The surface this antibody Fv covers is mainly the face of a few strands, with their neighbouring loops, on a DUF4283 domain-containing protein from Fagaceae. It offers aromatic and aliphatic side chains alongside polar and positively charged ones.

Target: MEKNSLVNTGLVGKLLSDRVINKNVIKAIILKAWRTSKSVQIVDLKENIFFFKFACEGDKKRILELGPWNIEGFPLILKRWHQNLSIEDMDFSSIPIWI

Starting Fv: VH: QVQLVQSGAEVKKPGSSVKVSCKASGGIIRQLAISWVRQAPGQGLEWMGWILPVFGAANYAQKFQGRVIITADESSNTAYMELNSLKSEDTAVYYCAKGLPDDDDGLPFDLRGGLDIWGQGTMVTVSS VL: DIVLTQTPLSLPVSLGDQASISCRSSQSLLDGFGDNNLHWYLQKPGQSPKLLIYKGSNRASGVPDRFSGSGSGTDFTLKISRVEAEDLGVYFCSQGDVNKPATFGAGTKLELK

The two are predicted to dock like this:
Amino acid sequence: MEKNSLVNTGLVGKLLSDRVINKNVIKAIILKAWRTSKSVQIVDLKENIFFFKFACEGDKKRILELGPWNIEGFPLILKRWHQNLSIEDMDFSSIPIWI
Amino acid sequence: QVQLVQSGAEVKKPGSSVKVSCKASGGIIRQLAISWVRQAPGQGLEWMGWILPVFGAANYAQKFQGRVIITADESSNTAYMELNSLKSEDTAVYYCAKGLPDDDDGLPFDLRGGLDIWGQGTMVTVSS
Amino acid sequence: DIVLTQTPLSLPVSLGDQASISCRSSQSLLDGFGDNNLHWYLQKPGQSPKLLIYKGSNRASGVPDRFSGSGSGTDFTLKISRVEAEDLGVYFCSQGDVNKPATFGAGTKLELK
Repeated sequence: MEKNSLVNTGLVGKLLSDRVINKNVIKAIILKAWRTSKSVQIVDLKENIFFFKFACEGDKKRILELGPWNIEGFPLILKRWHQNLSIEDMDFSSIPIWI
Repeated sequence: QVQLVQSGAEVKKPGSSVKVSCKASGGIIRQLAISWVRQAPGQGLEWMGWILPVFGAANYAQKFQGRVIITADESSNTAYMELNSLKSEDTAVYYCAKGLPDDDDGLPFDLRGGLDIWGQGTMVTVSS
Repeated sequence: DIVLTQTPLSLPVSLGDQASISCRSSQSLLDGFGDNNLHWYLQKPGQSPKLLIYKGSNRASGVPDRFSGSGSGTDFTLKISRVEAEDLGVYFCSQGDVNKPATFGAGTKLELK
């Protein structure tokens, strides 16, 4: 099968919450809110920070275009991931609405 | 090809801690998914946890939560597993192992693959 | 936790025999990406495990084609078409992805009669 892997880059998301929220509850709410056509794998990175692997580019583009997202009253800040990025270098302090 | 070389055997007393190292060569540890798996004498394999150094993220089996710390040091190209509050039941060979490379999602490792390269193992004996 | 049940636990063979090992999972291992997250390892005496088959049916690099994996969902089989002396040891099936606790089968010892 021919791959188009260059366009299927995952997303990193940070839920800007001042409380610790059960990660399984967060994941369930995100999946229910997103209602993607295909599966999304959610990898726990750090408290309130997740990596999202999409099964198709269409879902990823839709999720990015429909943002910003609000989960349990808190913003979910999504950033594109590329192999050369470090989580430490990603800036989640800004709310994306001013982009 | 990546190789994983582990630290030598250790004999420990109950209640102490052990820290096993796993040095990568032929690859950059930042780009690996590293799991730790142990095997008690005459028994099967038991997964302890993993680290994804590129994300700075580690995850642990519930059985070991609170007793195990898995880290990676990019400057020495080495992963570590520290197991605290040792009991005689912790006597086992401890392995580090890396996941397969993944060229489908922009990550340098497969999130869902098997463990393709294993270290030689480190025997940890806990006895009084 | 997902339980993997291997049968048989011991498989005596003569060299040149076919061998077949079963792994049954308590839950389906077919994920939403279309992969069966079931892997097979061989551990020879005194050695680390070696990956043979990943994601149900894919041979790892350097694994001879006499090894084949099949099955989907909950029922998986590893076959060795002609057993050689280097194939003796303990075979484990395993499941897991990044966010699920990995588990292993109890092992199947392939040994000479």

Every structure here, and every gain, loss or tie, is computed rather than measured. Numbering runs sequentially along each chain. Residues marked heavy or light belong to the antibody, and all others to the target. Each mutant is built on the best design so far, the incumbent.

Is the interaction likely to be reinforced by heavy p.Ala57Met / light p.Asn99Tyr? No, it is likely to be badly undermined. In the incumbent, heavy Ala57 in CDR-H2 rests on Leu45, and light Asn99 in CDR-L3 hydrogen-bonds to the Ile42 backbone. The mutant has no reliable placement; either larger side chain might crowd the strands.

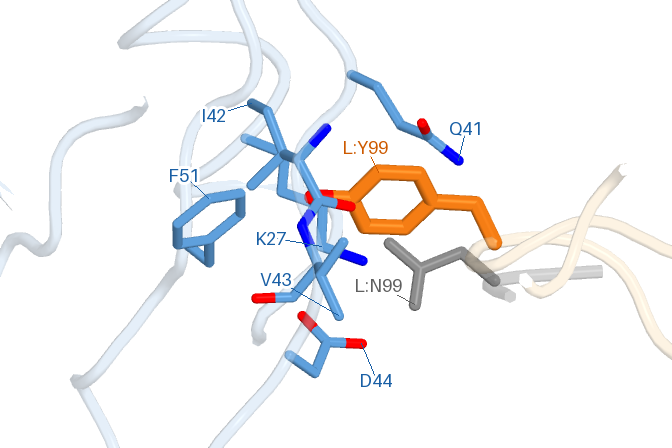
Light p.Asn99Tyr overlaid on the earlier pose near Gln41, Ile42 and Val43, with the old side chain gray, the new one orange and target residues blue. The close-ups each come from a single predicted structure, whose polar contacts are dashed; the text goes by what most predictions agree on, which may be fewer bonds.

If heavy p.Phe55Tyr were built, would it be expected to outbind the incumbent? Probably not; it would fall short. Heavy Phe55 in CDR-H2 nestles among Leu45, Phe51, Trp81 and Ile87. The mutant's position is uncertain, but such greasy surroundings plausibly offer a hydroxyl little compensation for leaving water.

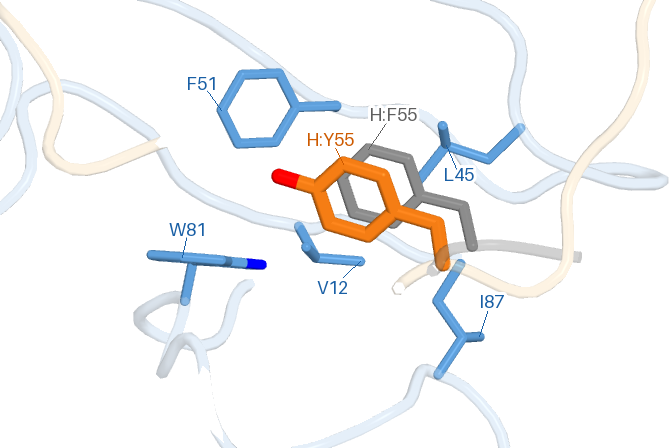
Heavy p.Phe55Tyr with Leu45, Phe51, Trp81 and Ile87.

Does heavy p.Phe55Tyr / p.Asp103Asn strengthen the antibody's modelled hold? No, predicted binding weakens. Heavy Asp103 in CDR-H3 only grazes Ser5, and neutralising it does not rescue the tyrosine. Again, no dependable arrangement emerges.

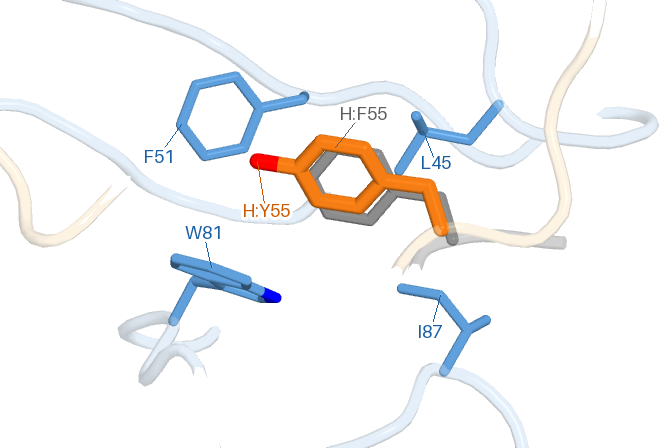
Heavy p.Phe55Tyr of the double mutant, with Leu45, Phe51, Trp81 and Ile87.

Would you expect light p.Gly32Leu to destabilise the complex? Yes, it likely does. Light Gly32 in CDR-L1 hydrogen-bonds through its backbone to Ser39, whereas the mutant cannot be placed with confidence. That close approach may need glycine's small size or backbone freedom.

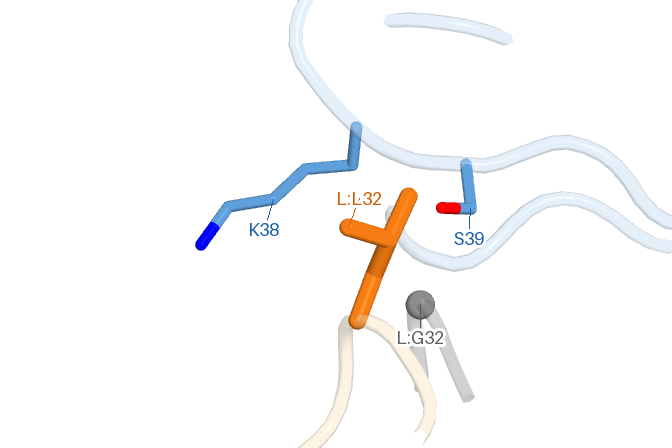
Light p.Gly32Leu overlaid on the earlier pose beside Lys38 and Ser39.

Is heavy p.Phe55Leu likely to reinforce the interaction? No, it likely undermines it. Leucine stays hydrophobic but gives up the flat ring that meets Phe51 and Trp81. With no trustworthy model of the mutant, we can only infer that shape matters here as well as greasiness.

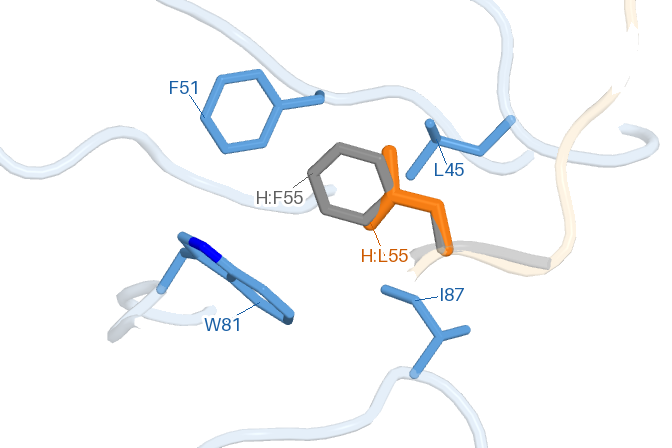
Heavy p.Phe55Leu overlaid on the earlier pose among Leu45, Phe51, Trp81 and Ile87.

Assuming heavy p.Leu107Met were made, would it beat the incumbent in predicted binding? Probably not; they would be about even. Heavy Leu107 in CDR-H3 lies against Phe51 and Trp81, while methionine keeps only Trp81. Heavy Asp105 also loses its salt bridge to Lys53, and heavy Leu111 leaves Gln41. These losses leave the tie unexplained, and the starting design stays.

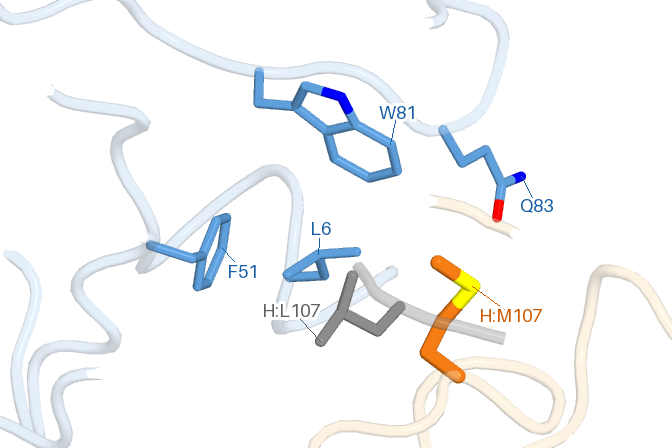
Heavy p.Leu107Met with Phe51, Trp81 and Gln83.

Does light p.Asn99Ser tighten the computed hold on the target? Yes, predicted binding strengthens, and this mutant becomes the incumbent. Serine gives up the hydrogen bond to the Ile42 backbone and merely brushes Gln41 and Ile42, while heavy Asp102 loses its salt bridge to Lys53. The contacts do not account for the gain, though asparagine's bond appears dispensable.

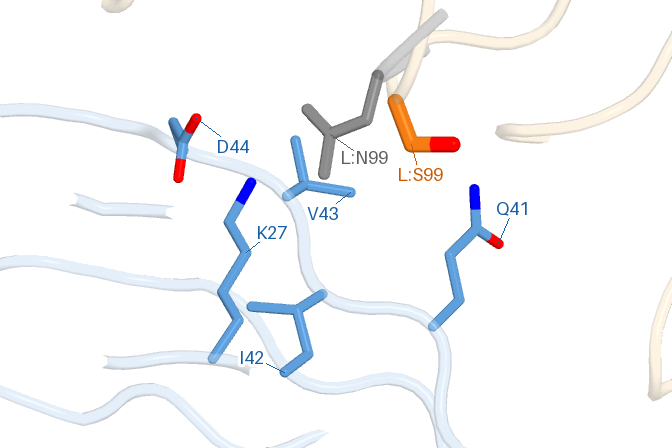
Light p.Asn99Ser beside Gln41, Ile42 and Val43.

Would you expect heavy p.Leu100Gln / light p.Val98Leu to destabilise the complex? No, it is likely stabilised, and both mutations are carried forward. Heavy position 100 in CDR-H3 has no lasting target contact in either form, and light position 98 skims Val43 before and after. Heavy Arg112 moves away from Lys53, perhaps easing repulsion between positive charges, while light Phe33 loses Ser39 and Val40. Neither mutation can be credited alone.

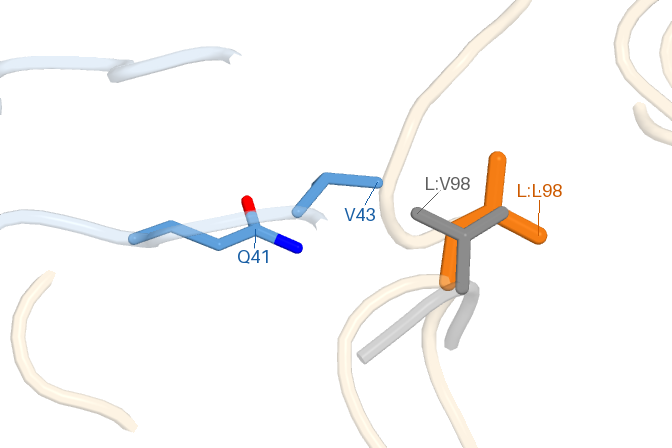
Light p.Val98Leu with Gln41 and Val43.

Is the interaction likely to be reinforced by heavy p.Ala57Tyr / p.Asp105Leu? No, it likely suffers severely. Heavy Ala57 touches Leu45, and heavy Asp105 in CDR-H3 lies against Phe51 and Lys53, forming a salt bridge with the lysine. The mutant finds no convincing placement. Added bulk, lost charge pairing or both could be responsible.

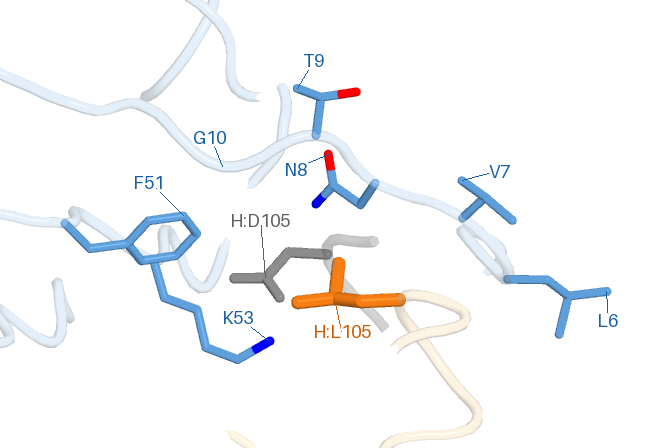
Heavy p.Asp105Leu overlaid on the earlier pose near Thr9, Phe51 and Lys53.

Were light p.Ser99Asp built, would it be predicted to bind better than the incumbent? Most likely, yes, so it takes over. In the incumbent, light Ser99 rests on Val43; aspartate instead lies against Gln41 and hydrogen-bonds to it, a natural pairing of carboxylate and amide. CDR-H3 contacts change too: heavy Leu107 gains Lys53, heavy Pro108 gains Trp81 and heavy Phe109 gains Phe51, while heavy Leu111 lets go of Gln41, Phe51 and Lys53. Both the new bond and this repacking may contribute.

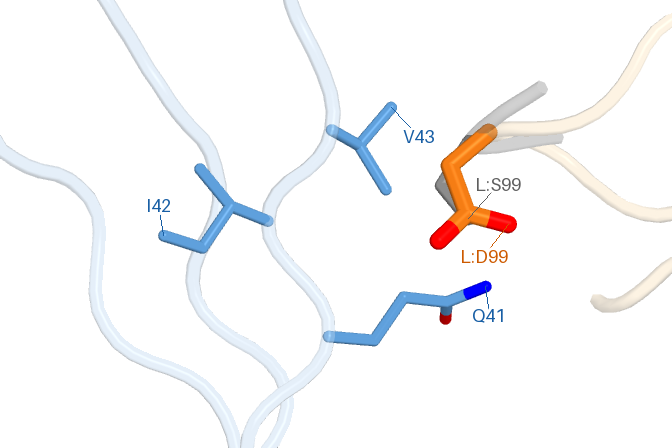
Light p.Ser99Asp with Gln41, Ile42 and Val43.

Does heavy p.Asp104Glu strengthen the modelled hold? No, predicted binding stays roughly where it was, and the incumbent remains. Neither acid at this CDR-H3 position engages the target consistently, so extra length with the same charge presumably changes little.

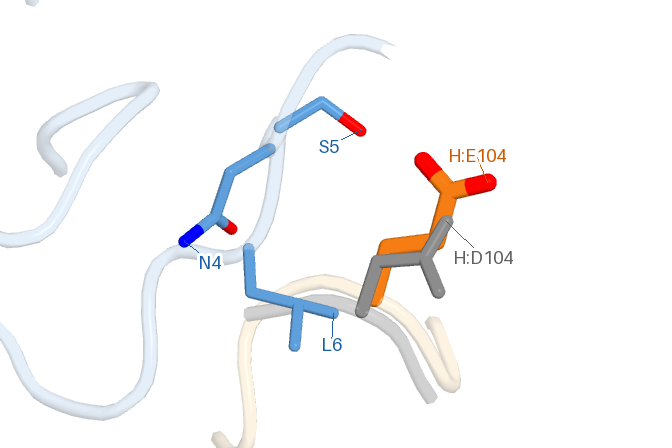
Heavy p.Asp104Glu with Asn4, Ser5 and Leu6.

Would you expect light p.Phe33Val / p.Asp99Thr to destabilise the complex? Yes, likely by a wide margin. Light Phe33 in CDR-L1 spreads over Gln41, Lys53 and Ala55, whereas valine scarcely reaches Ser39. Light Thr99 leans on Ile42 without the Gln41 hydrogen bond. Heavy Pro108 and heavy Phe109 lose their aromatic partners, and new contacts, including a salt bridge from heavy Asp102 to Lys53, apparently cannot compensate. The mutations' separate costs are unknown.

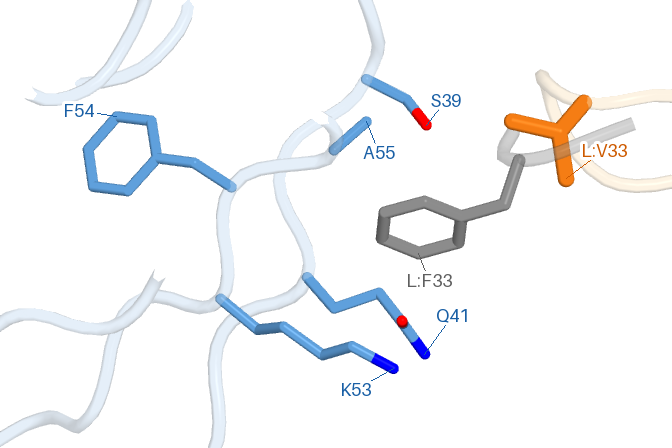
Light p.Phe33Val with Ser39, Gln41, Lys53 and Ala55.

Is heavy p.Phe55Trp / p.Asp105Val likely to reinforce the interaction? No, it likely undermines it. Tryptophan keeps Leu45, Phe51 and Trp81 but misses Ile87. Valine trades the Lys53 salt bridge for packing against Thr9, Phe51 and Lys53 and a backbone hydrogen bond to Trp81. The antibody shifts, and heavy Pro108 and heavy Phe109 come off Trp81 and Phe51 respectively. The larger ring, the missing charge or both may be to blame.

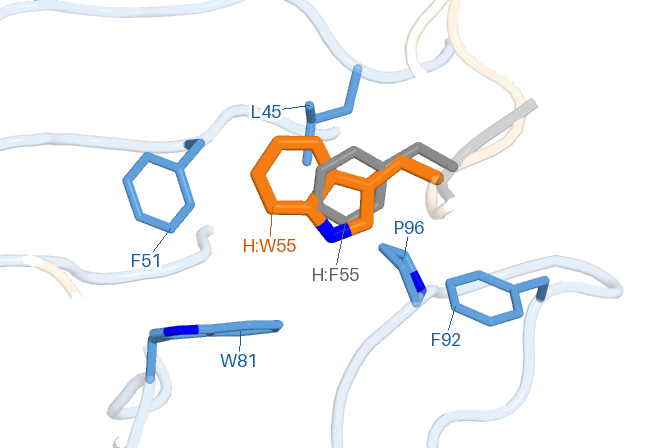
Heavy p.Phe55Trp near Leu45, Phe51 and Trp81, with the old binder overlaid on the new pose.

Assuming heavy p.Phe55Val / p.Gly56Asp were built, would it be expected to outbind the incumbent? Probably not; it would fall far short. Valine offers the hydrophobic cluster much less surface than phenylalanine. Heavy Gly56 only just reaches Lys46, and although aspartate might pair with that lysine, it also restricts the loop's backbone. The mutant's placement is too uncertain to test either idea.

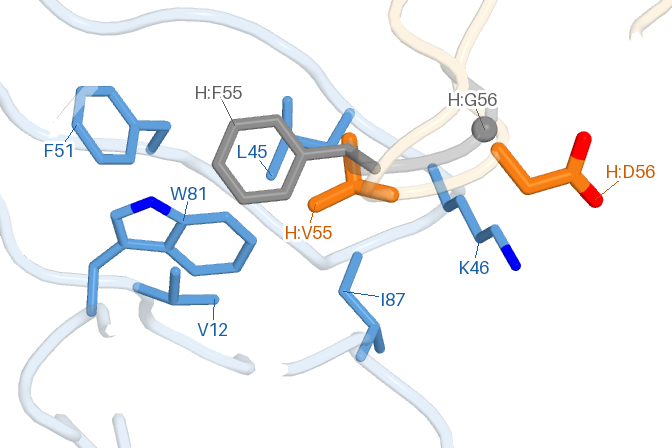
Heavy p.Phe55Val / p.Gly56Asp with Leu45, Lys46, Phe51 and Trp81.

Does heavy p.Asp103Thr / light p.Asp99Asn strengthen the computed hold? No, predicted binding becomes much weaker. Heavy position 103 stays peripheral, brushing Lys3 instead of Asn4. Light Asn99 returns to the Ile42 backbone and abandons Gln41. Heavy Leu111 regains the target as heavy Leu107, Pro108 and Phe109 give up the contacts they gained with light Asp99. This reversal points to light position 99, although the threonine may contribute.

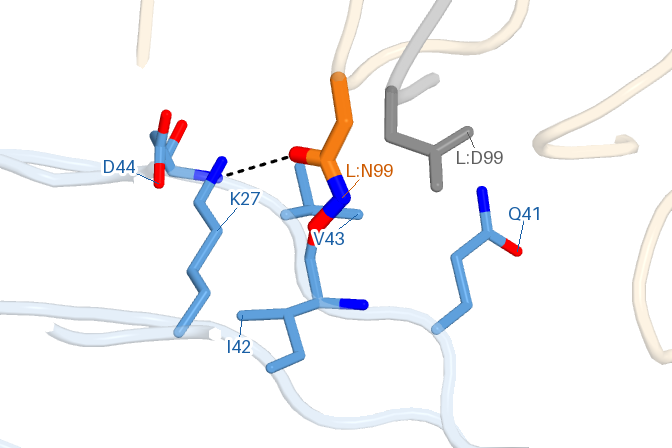
Light p.Asp99Asn beside Gln41, Ile42 and Val43.

The best design overall carries heavy p.Leu100Gln / light p.Val98Leu / light p.Asn99Asp. It is predicted to bind far better than the start, with moderate confidence in its modelled interface.

Final Fv: VH: QVQLVQSGAEVKKPGSSVKVSCKASGGIIRQLAISWVRQAPGQGLEWMGWILPVFGAANYAQKFQGRVIITADESSNTAYMELNSLKSEDTAVYYCAKGQPDDDDGLPFDLRGGLDIWGQGTMVTVSS VL: DIVLTQTPLSLPVSLGDQASISCRSSQSLLDGFGDNNLHWYLQKPGQSPKLLIYKGSNRASGVPDRFSGSGSGTDFTLKISRVEAEDLGVYFCSQGDLDKPATFGAGTKLELK

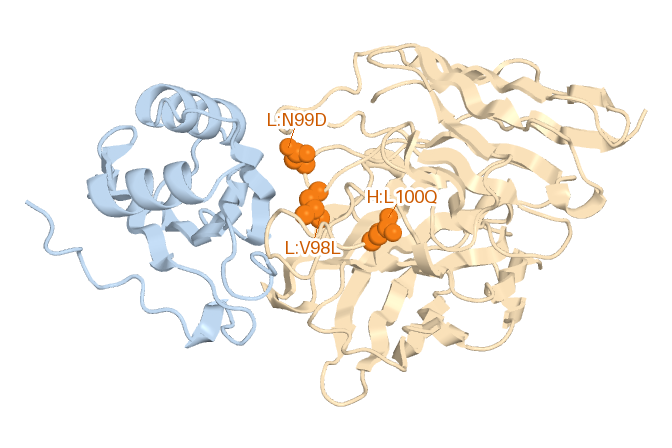
The final complex, with the target pale blue, the antibody pale orange and side chains that differ from the start as orange spheres.

What does this target want from a binder? The predictions favor phenylalanine at heavy 55, set among Leu45, Phe51, Trp81 and Ile87, with hydrophobic support from heavy Val54, Leu107, Pro108 and Phe109. They favor acids facing Lys53, supplied by heavy Asp105 and Asp110, and hydrogen-bond partners for Gln41, supplied by light Asp97 and Asp99. At light 99, aspartate outperforms serine, which outperforms asparagine. Light Phe33 covers Gln41, Lys53 and Ala55, light Leu98 meets Val43, and light Gly32 keeps its backbone close to Ser39.

The predictions argue against tyrosine or leucine at heavy 55 and leucine at light 32. Enlarging heavy Ala57, removing the charge of heavy Asp105, shrinking light Phe33 and putting tryptophan or valine at heavy 55 also look unwise, though that evidence comes only from combined mutations.